A phenylalanine on a strand of the target, a LytR/AlgR family response regulator from the Terrabacteria group, marks the site examined here. The site extends from this strand across a hydrophobic patch to a helical stretch rich in arginine and lysine. The binder is a 66-residue minibinder. All structures and effects on binding are computed, and none has been measured.

Target sequence: MDVEIERIGEGEKELVLIRCRAVTDEVREIADFVKSRQGRLMGVLEGMQYEVPLPDVHYIESVDGRTFLYTKDQVFETPYRIYELENRLAGKQFLRISKSMLLNLMKVGSIRPAFNGRFVAVLRSGEEVIVSRSYVKGLKAALRGE

Starting binder sequence: DNELLTPEQLQDYNEMREEFGDYPEIDAAFNRAGDRPTRSQYTDVMRVAFDVMFGDFGFEFEFSFQ

Predicted starting complex, target first:
């Protein structure tokens, strides 16, 4: 496996792309190492504690004062409040898109309009989340790398 | 779609006009559609707003009344 490192501008988003013909054990080990370096959040599922890698989190939602981390297959409750996470995750590809939701911008596949100046962010998973009207300008700026 | 907006949709139209009216191209689209747009005129405003906000990212416009 060859390795190339490219410098980018401050406005561009950093990523690690593994181009492979198959997801082998070696590829998974490399991906897991990268994920382990990008931070984690504590989450609880079925009474058990986990350290959830930030790259696995698609979005974070506050529901009735409780905060949840949504991954591809599972939902974890976390003890942090959404405003604490917004501050802690500043500059880490998460953006507030409503009063109740932080979105991982690395998971956005497309955007389409909805009524009343809202937009729908369609995640690469196929999941759809609502970007509230007053948050749309911030999303445009963030996607541009501003 | 020459059908008029419902009162709720018209209120949302007016709020959208206030939120995005500082973009010249979007403001012009609102002026063309006027104070009482049809569904087709509303869709045209949404297309302009989408193009201004997200047109540079290669996303496709998709919007319809249901």
């Amino acid at each position: 496996m060859d390795v190339e490192i490219e410098r980018i501008g401050e406005g561009e988003k950093e990523l690690v792309l593994i181009r492979c013909r198959a997801v082998t054990d070696e590829v998974r080990e490399i991906a897991d190492f990268v994920k382990s370096r990008q931070g984690r959040l504590m989450g609880v599922l079925e009474g058990m504690q986990y350290e959830v890698p930030l790259p696995d989190v698609h979005y974070i939602e506050s529901v009735d004062g409780r905060t949840f981390l949504y991954t591809k297959d599972q939902v974890f409750e976390t003890p942090y409040r959404i405003y604490e996470l917004e501050n802690r995750l500043a500059g880490k590809q998460f953006l507030r898109i409503s009063k109740s939701m932080l979105l991982n911008l690395m998971k956005v596949g497309s955007i389409r309009p909805a009524f009343n100046g809202r937009f729908v962010a369609v995640l690469r998973s196929g999941e759809e989340v609502i970007v509230s009207r007053s948050y749309v300008k911030g999303l445009k700026a963030a996607l541009r790398g501003e | 779609d020459n059908e008029l907006l419902t009162p709720e949709q018209l209120q949302d139209y007016n709020e959208m006009r206030e939120e995005f009216g500082d973009y010249p191209e979007i403001d012009a689209a609102f002026n063309r559609a006027g104070d009482r747009p049809t569904r087709s005129q509303y869709t045209d405003v949404m297309r302009v707003a989408f193009d201004v906000m997200f047109g540079d990212f290669g996303f496709e416009f998709e919007f319809s009344f249901q």

In the starting model, binder helix 1 lies against target N116, G117, R133 and K137, while helix 3 reaches from target P113 and F119 to K140 and R144. A phenylalanine-rich binder tail follows the target strand from S110 to F115. Each variant is compared with the reference, the best design up to that point, and every change is in the binder.

## Variant 1: E8V

The predicted grip of the E8V variant on the target neither tightens nor loosens. Neither glutamate nor valine at this helix 1 position makes a lasting contact with the target, which probably explains why the charge is dispensable. The starting design remains the reference.

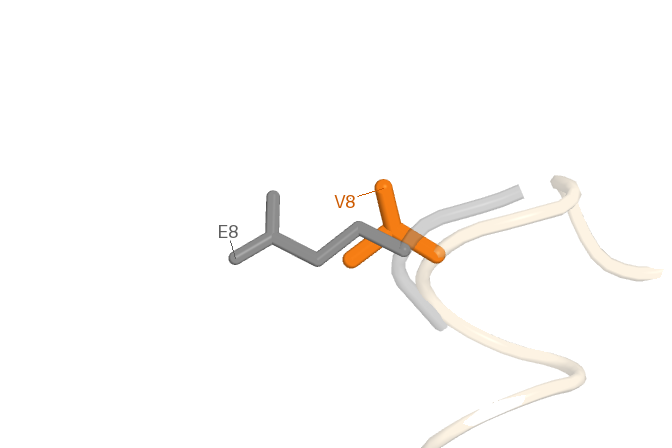
Close-up of E8V, with the old side chain gray and the new one orange; target residues, blue in close-ups, are too distant to appear here. Each close-up shows one of several predicted models, with close polar atoms joined by dashes; a bond that most other predictions lack is treated as absent in the text.

## Variant 2: E62R

Upon E62R, the complex is predicted to form about as readily. Binder E62, in the tail, only grazes target R112 and P113, and arginine does the same. Reversing the charge near R112 could introduce repulsion, but the contact appears too marginal to matter. The change is not kept.

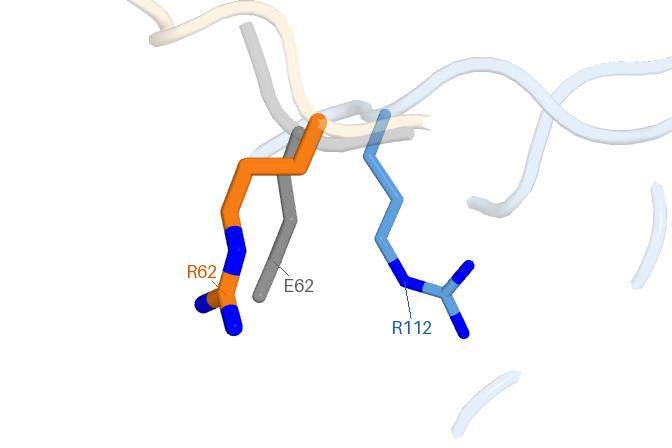
E62R beside target R112.

## Variant 3: E15Q

The binder is changed by E15Q, with no net effect on computed binding. In helix 1, E15 forms a salt bridge with target R133, whereas glutamine hydrogen-bonds to that arginine and rests against it. These neutral contacts plausibly compensate for the lost ion pair. The reference stays.

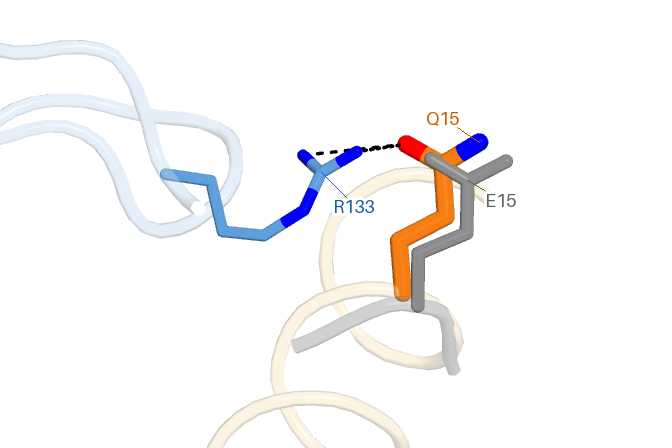
E15Q beside target R133.

## Variant 4: F54L + D56L

The modelled grip of the F54L + D56L variant loosens greatly. In the reference, F54 of helix 3 nestles among target I111, F119, V136, L139, K140 and L143, and D56 pairs with target R144. The variant cannot be placed reliably on the target, so its contacts are unknown. Leucine may underfill the hydrophobic pocket at position 54 and cannot form a salt bridge at 56, but the two effects are not separated. Both changes are dropped.

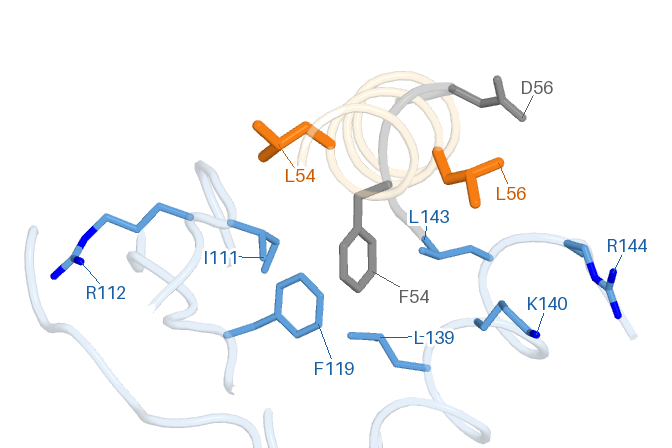
F54L + D56L with target I111, R112, F119, L139, K140, L143 and R144.

## Variant 5: F59L + F65V

Upon F59L + F65V, the complex is expected to form less readily. In the reference tail, F59 lies against target S110 and I111, and F65 against target F115. No dependable arrangement emerges for the variant. Smaller aliphatic side chains may cover the strand less well than aromatic rings, although either change could be responsible. Neither is retained.

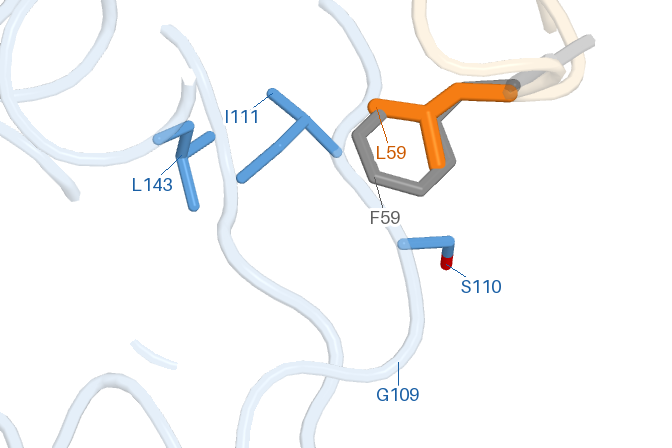
F59L with target G109, S110, I111 and L143.

## Variant 6: E19R

The change E19R brings a large impairment of predicted binding. Binder E19, in helix 1, leans on target R133 and makes a backbone hydrogen bond with target K137. With arginine, the binding geometry is uncertain. Repulsion from these basic target residues is a reasonable explanation, and E19 is kept.

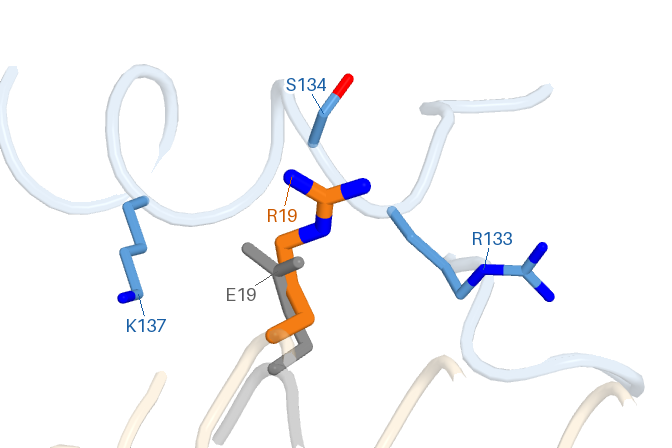
E19R with target R133, S134 and K137.

## Variant 7: E19Y

The computed grip of the E19Y variant is essentially unchanged. Tyrosine preserves the backbone hydrogen bond with target K137, lies against R133, S134 and K137, and hydrogen-bonds to the main chain of R133 and K137. Meanwhile, binder F20 loses contact with target G117, R133 and V136, so gains and losses may cancel. Taken with E19R, this suggests that position 19 can do without a negative charge but tolerates a positive one poorly. The reference stays.

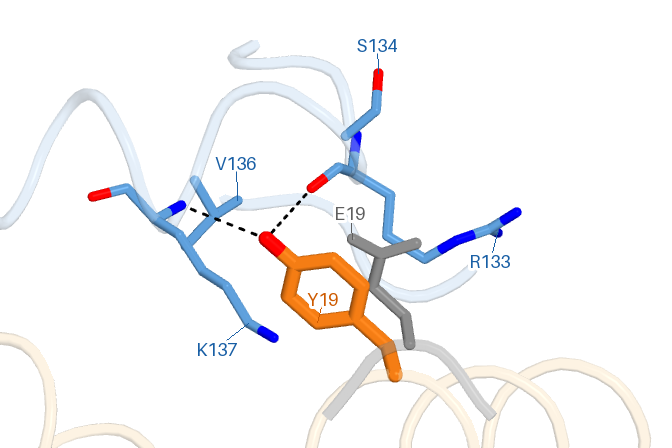
E19Y with target R133, S134, V136 and K137.

## Variant 8: D56E

Upon D56E, the complex is predicted to form more readily. Aspartate at this helix 3 position pairs only with target R144. Glutamate keeps that salt bridge, adds one to target K140 and lies along R144. The charge is the same, so the benefit probably comes from the extra methylene, which lets the carboxylate reach both basic side chains. The D56E variant becomes the reference.

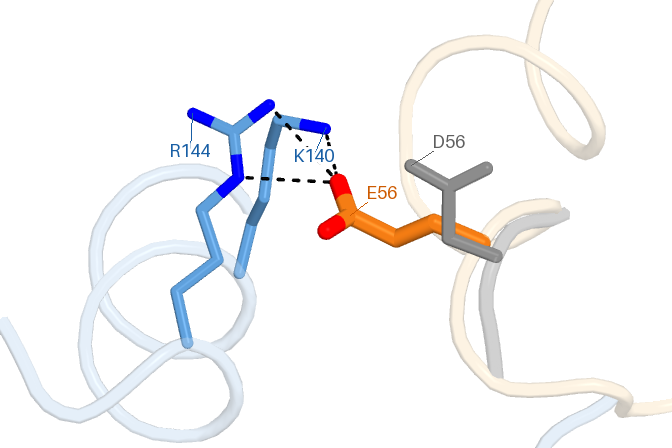
D56E with target K140 and R144.

## Variant 9: E15Q + Y23T

The binder is changed by E15Q + Y23T, and a large impairment of modelled binding follows. Position 15 exchanges its salt bridge with target R133 and hydrogen bond with N116 for a hydrogen bond and close contact with R133. Binder Y23, in the loop after helix 1, rests on target K137, which the shorter threonine hardly reaches. Elsewhere, binder M53 loses its packing and backbone hydrogen bond with target K140, binder F20 leaves target G117, and binder F50 gains contact with target R112.

Because E15Q alone is neutral in the starting design, suspicion falls on Y23T, but that change is not tested alone. Neither is carried forward.

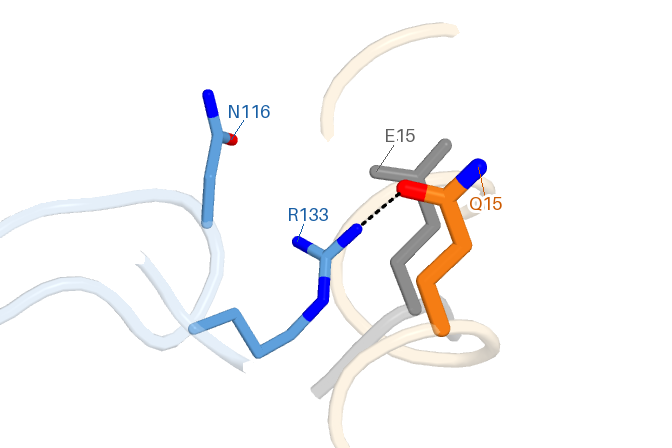
E15Q with target N116 and R133.

## Variant 10: E8V

With D56E now present, the predicted grip of the E8V variant again neither tightens nor loosens. Position 8 of helix 1 still has no stable partner on the target with either side chain, and the change is not kept.

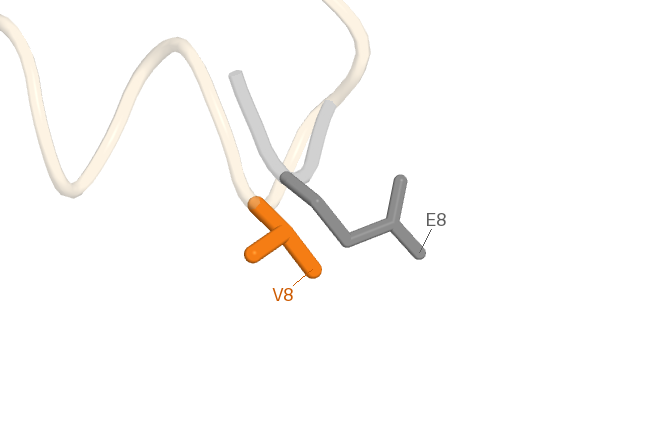
E8V, with no target residue near enough to draw.

## Variant 11: M16N + A49I

Upon M16N + A49I, the complex is expected to form far more readily. In helix 1, M16 touches target G117, whereas asparagine hydrogen-bonds to target R133, and binder D12 gains a salt bridge to the same arginine. In helix 3, A49 has no lasting target contact, and isoleucine just brushes target F119. Some packing disappears: binder F20, M46 and F50 part from target G117, P113 and F119, respectively.

A richer polar network around R133 may outweigh those losses, and isoleucine may adjust how helix 3 sits, but neither change can be credited separately. Both join D56E in the new reference.

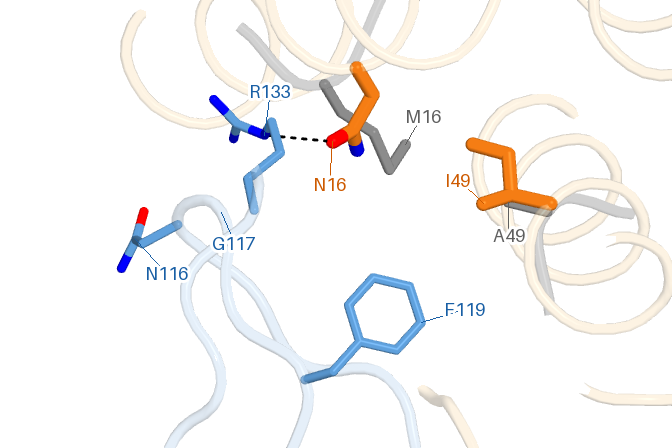
M16N + A49I with target N116, G117, F119 and R133.

## Variant 12: E62S

The change E62S has no net effect on computed binding. Serine, like glutamate, only skims target R112 and P113 from the tail. Binder D12 also stops resting against target N116, a distant shift that the local contacts do not explain. The reference stays.

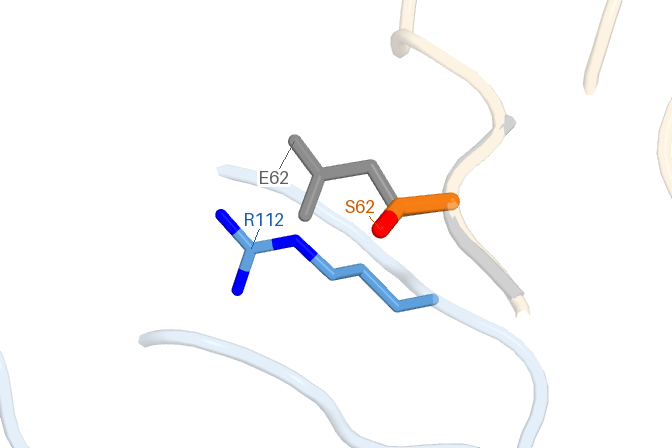
E62S beside target R112.

## Variant 13: E60F

The modelled grip of the E60F variant stays about the same. Both side chains make only glancing contact with target I111. Although the flanking binder residues F59 and F61 engage the strand, position 60 seems poorly placed to bury another ring. The change is not adopted.

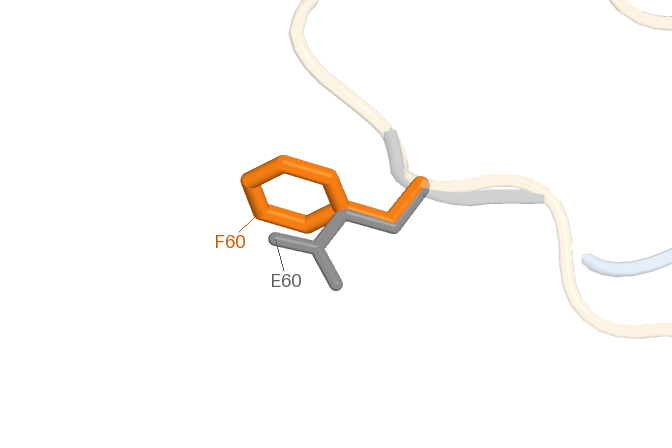
E60F, with no target residue near enough to draw.

## Variant 14: N2D + E62S

Upon N2D + E62S, the complex is predicted to form about as readily. Position 2, in the binder's N-terminal loop, has no persistent target contact before or after, and position 62 remains at the fringe of target R112 and P113. Both appear peripheral, and the reference is unchanged.

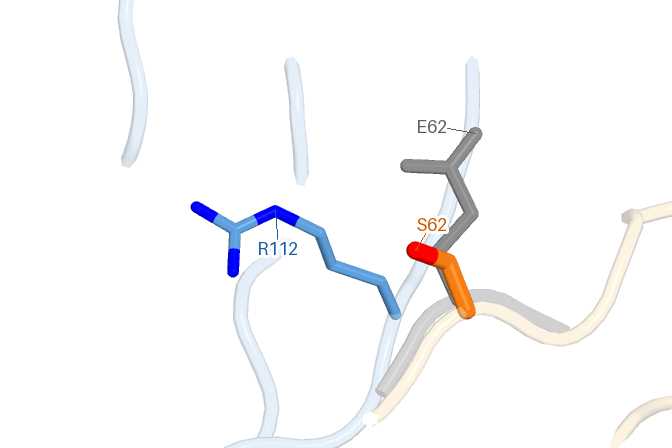
E62S with target R112.

## Variant 15: E15Y + F57I

The binder is changed by E15Y + F57I, and predicted binding is severely impaired. In the reference, E15 lies against target R133 and forms a salt bridge with it, while F57 in helix 3 covers target L143 and R144. The variant yields no trustworthy bound structure. Tyrosine may disturb the polar network at R133, and β-branched isoleucine may not span the surface that the ring covers. Their shares of the loss are unknown, and both are dropped.

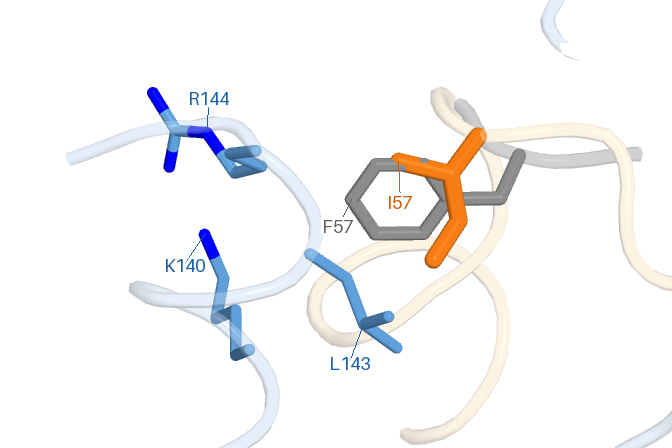
F57I with target K140, L143 and R144.

## Variant 16: D12H + I49F

The computed grip of the D12H + I49F variant loosens sharply. In helix 1, D12 touches target N116, hydrogen-bonds to the backbone of G117 and pairs with R133. Histidine keeps only the N116 contact. In helix 3, F49 meets target F119 more fully than isoleucine does. The lost polar contacts are a plausible cause, although crowding by the larger ring cannot be excluded. Neither change is kept.

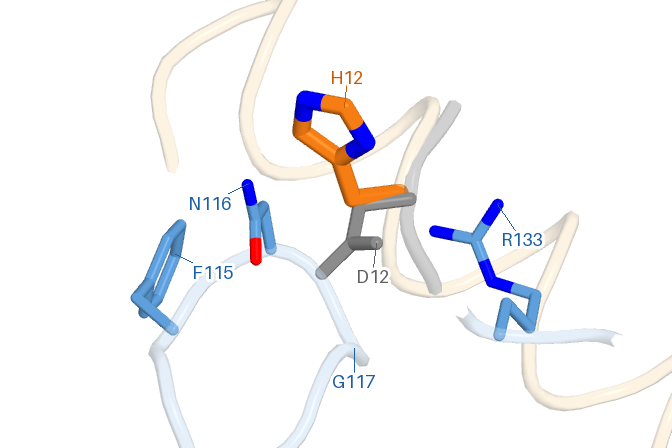
D12H with target F115, N116, G117 and R133.

## The final design

The best design is variant 11, which carries M16N + A49I + D56E. It is predicted to bind far better than the starting design, and its interface is modelled with confidence.

Final binder sequence: DNELLTPEQLQDYNENREEFGDYPEIDAAFNRAGDRPTRSQYTDVMRVIFDVMFGEFGFEFEFSFQ

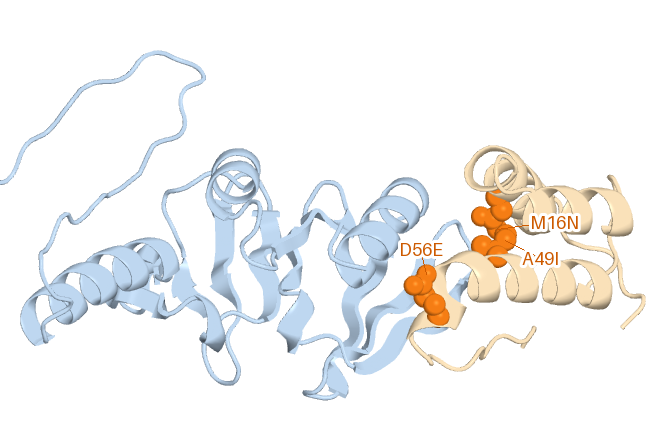
The final complex, with the target pale blue, the binder pale orange and the side chains that differ from the start as orange spheres.

## What the target wants

The predictions favor a hydrophobic center flanked by acidic and polar side chains facing the target's basic residues. Binder F54 fills the pocket around target I111, F119 and L139, with binder M53 and F57 alongside. On one flank, binder D12, E15 and N16 surround target R133, while binder F20, D22 and Y23 meet target K137. On the other, glutamate is favored over aspartate at binder position 56, where it reaches target K140 and R144. Binder Y42, F50 and the tail phenylalanines cover the target strand from S110 to F115. Isoleucine at binder position 49 is supported only together with N16.

The predictions argue against arginine at binder position 19. They also disfavor shrinking the binder's aromatics at 23, 54, 57, 59 and 65, or replacing the acids at 12 and 15 with rings, although all of that evidence comes from paired changes. Binder positions 2, 8, 60 and 62 tolerate the substitutions tried, with no predicted gain.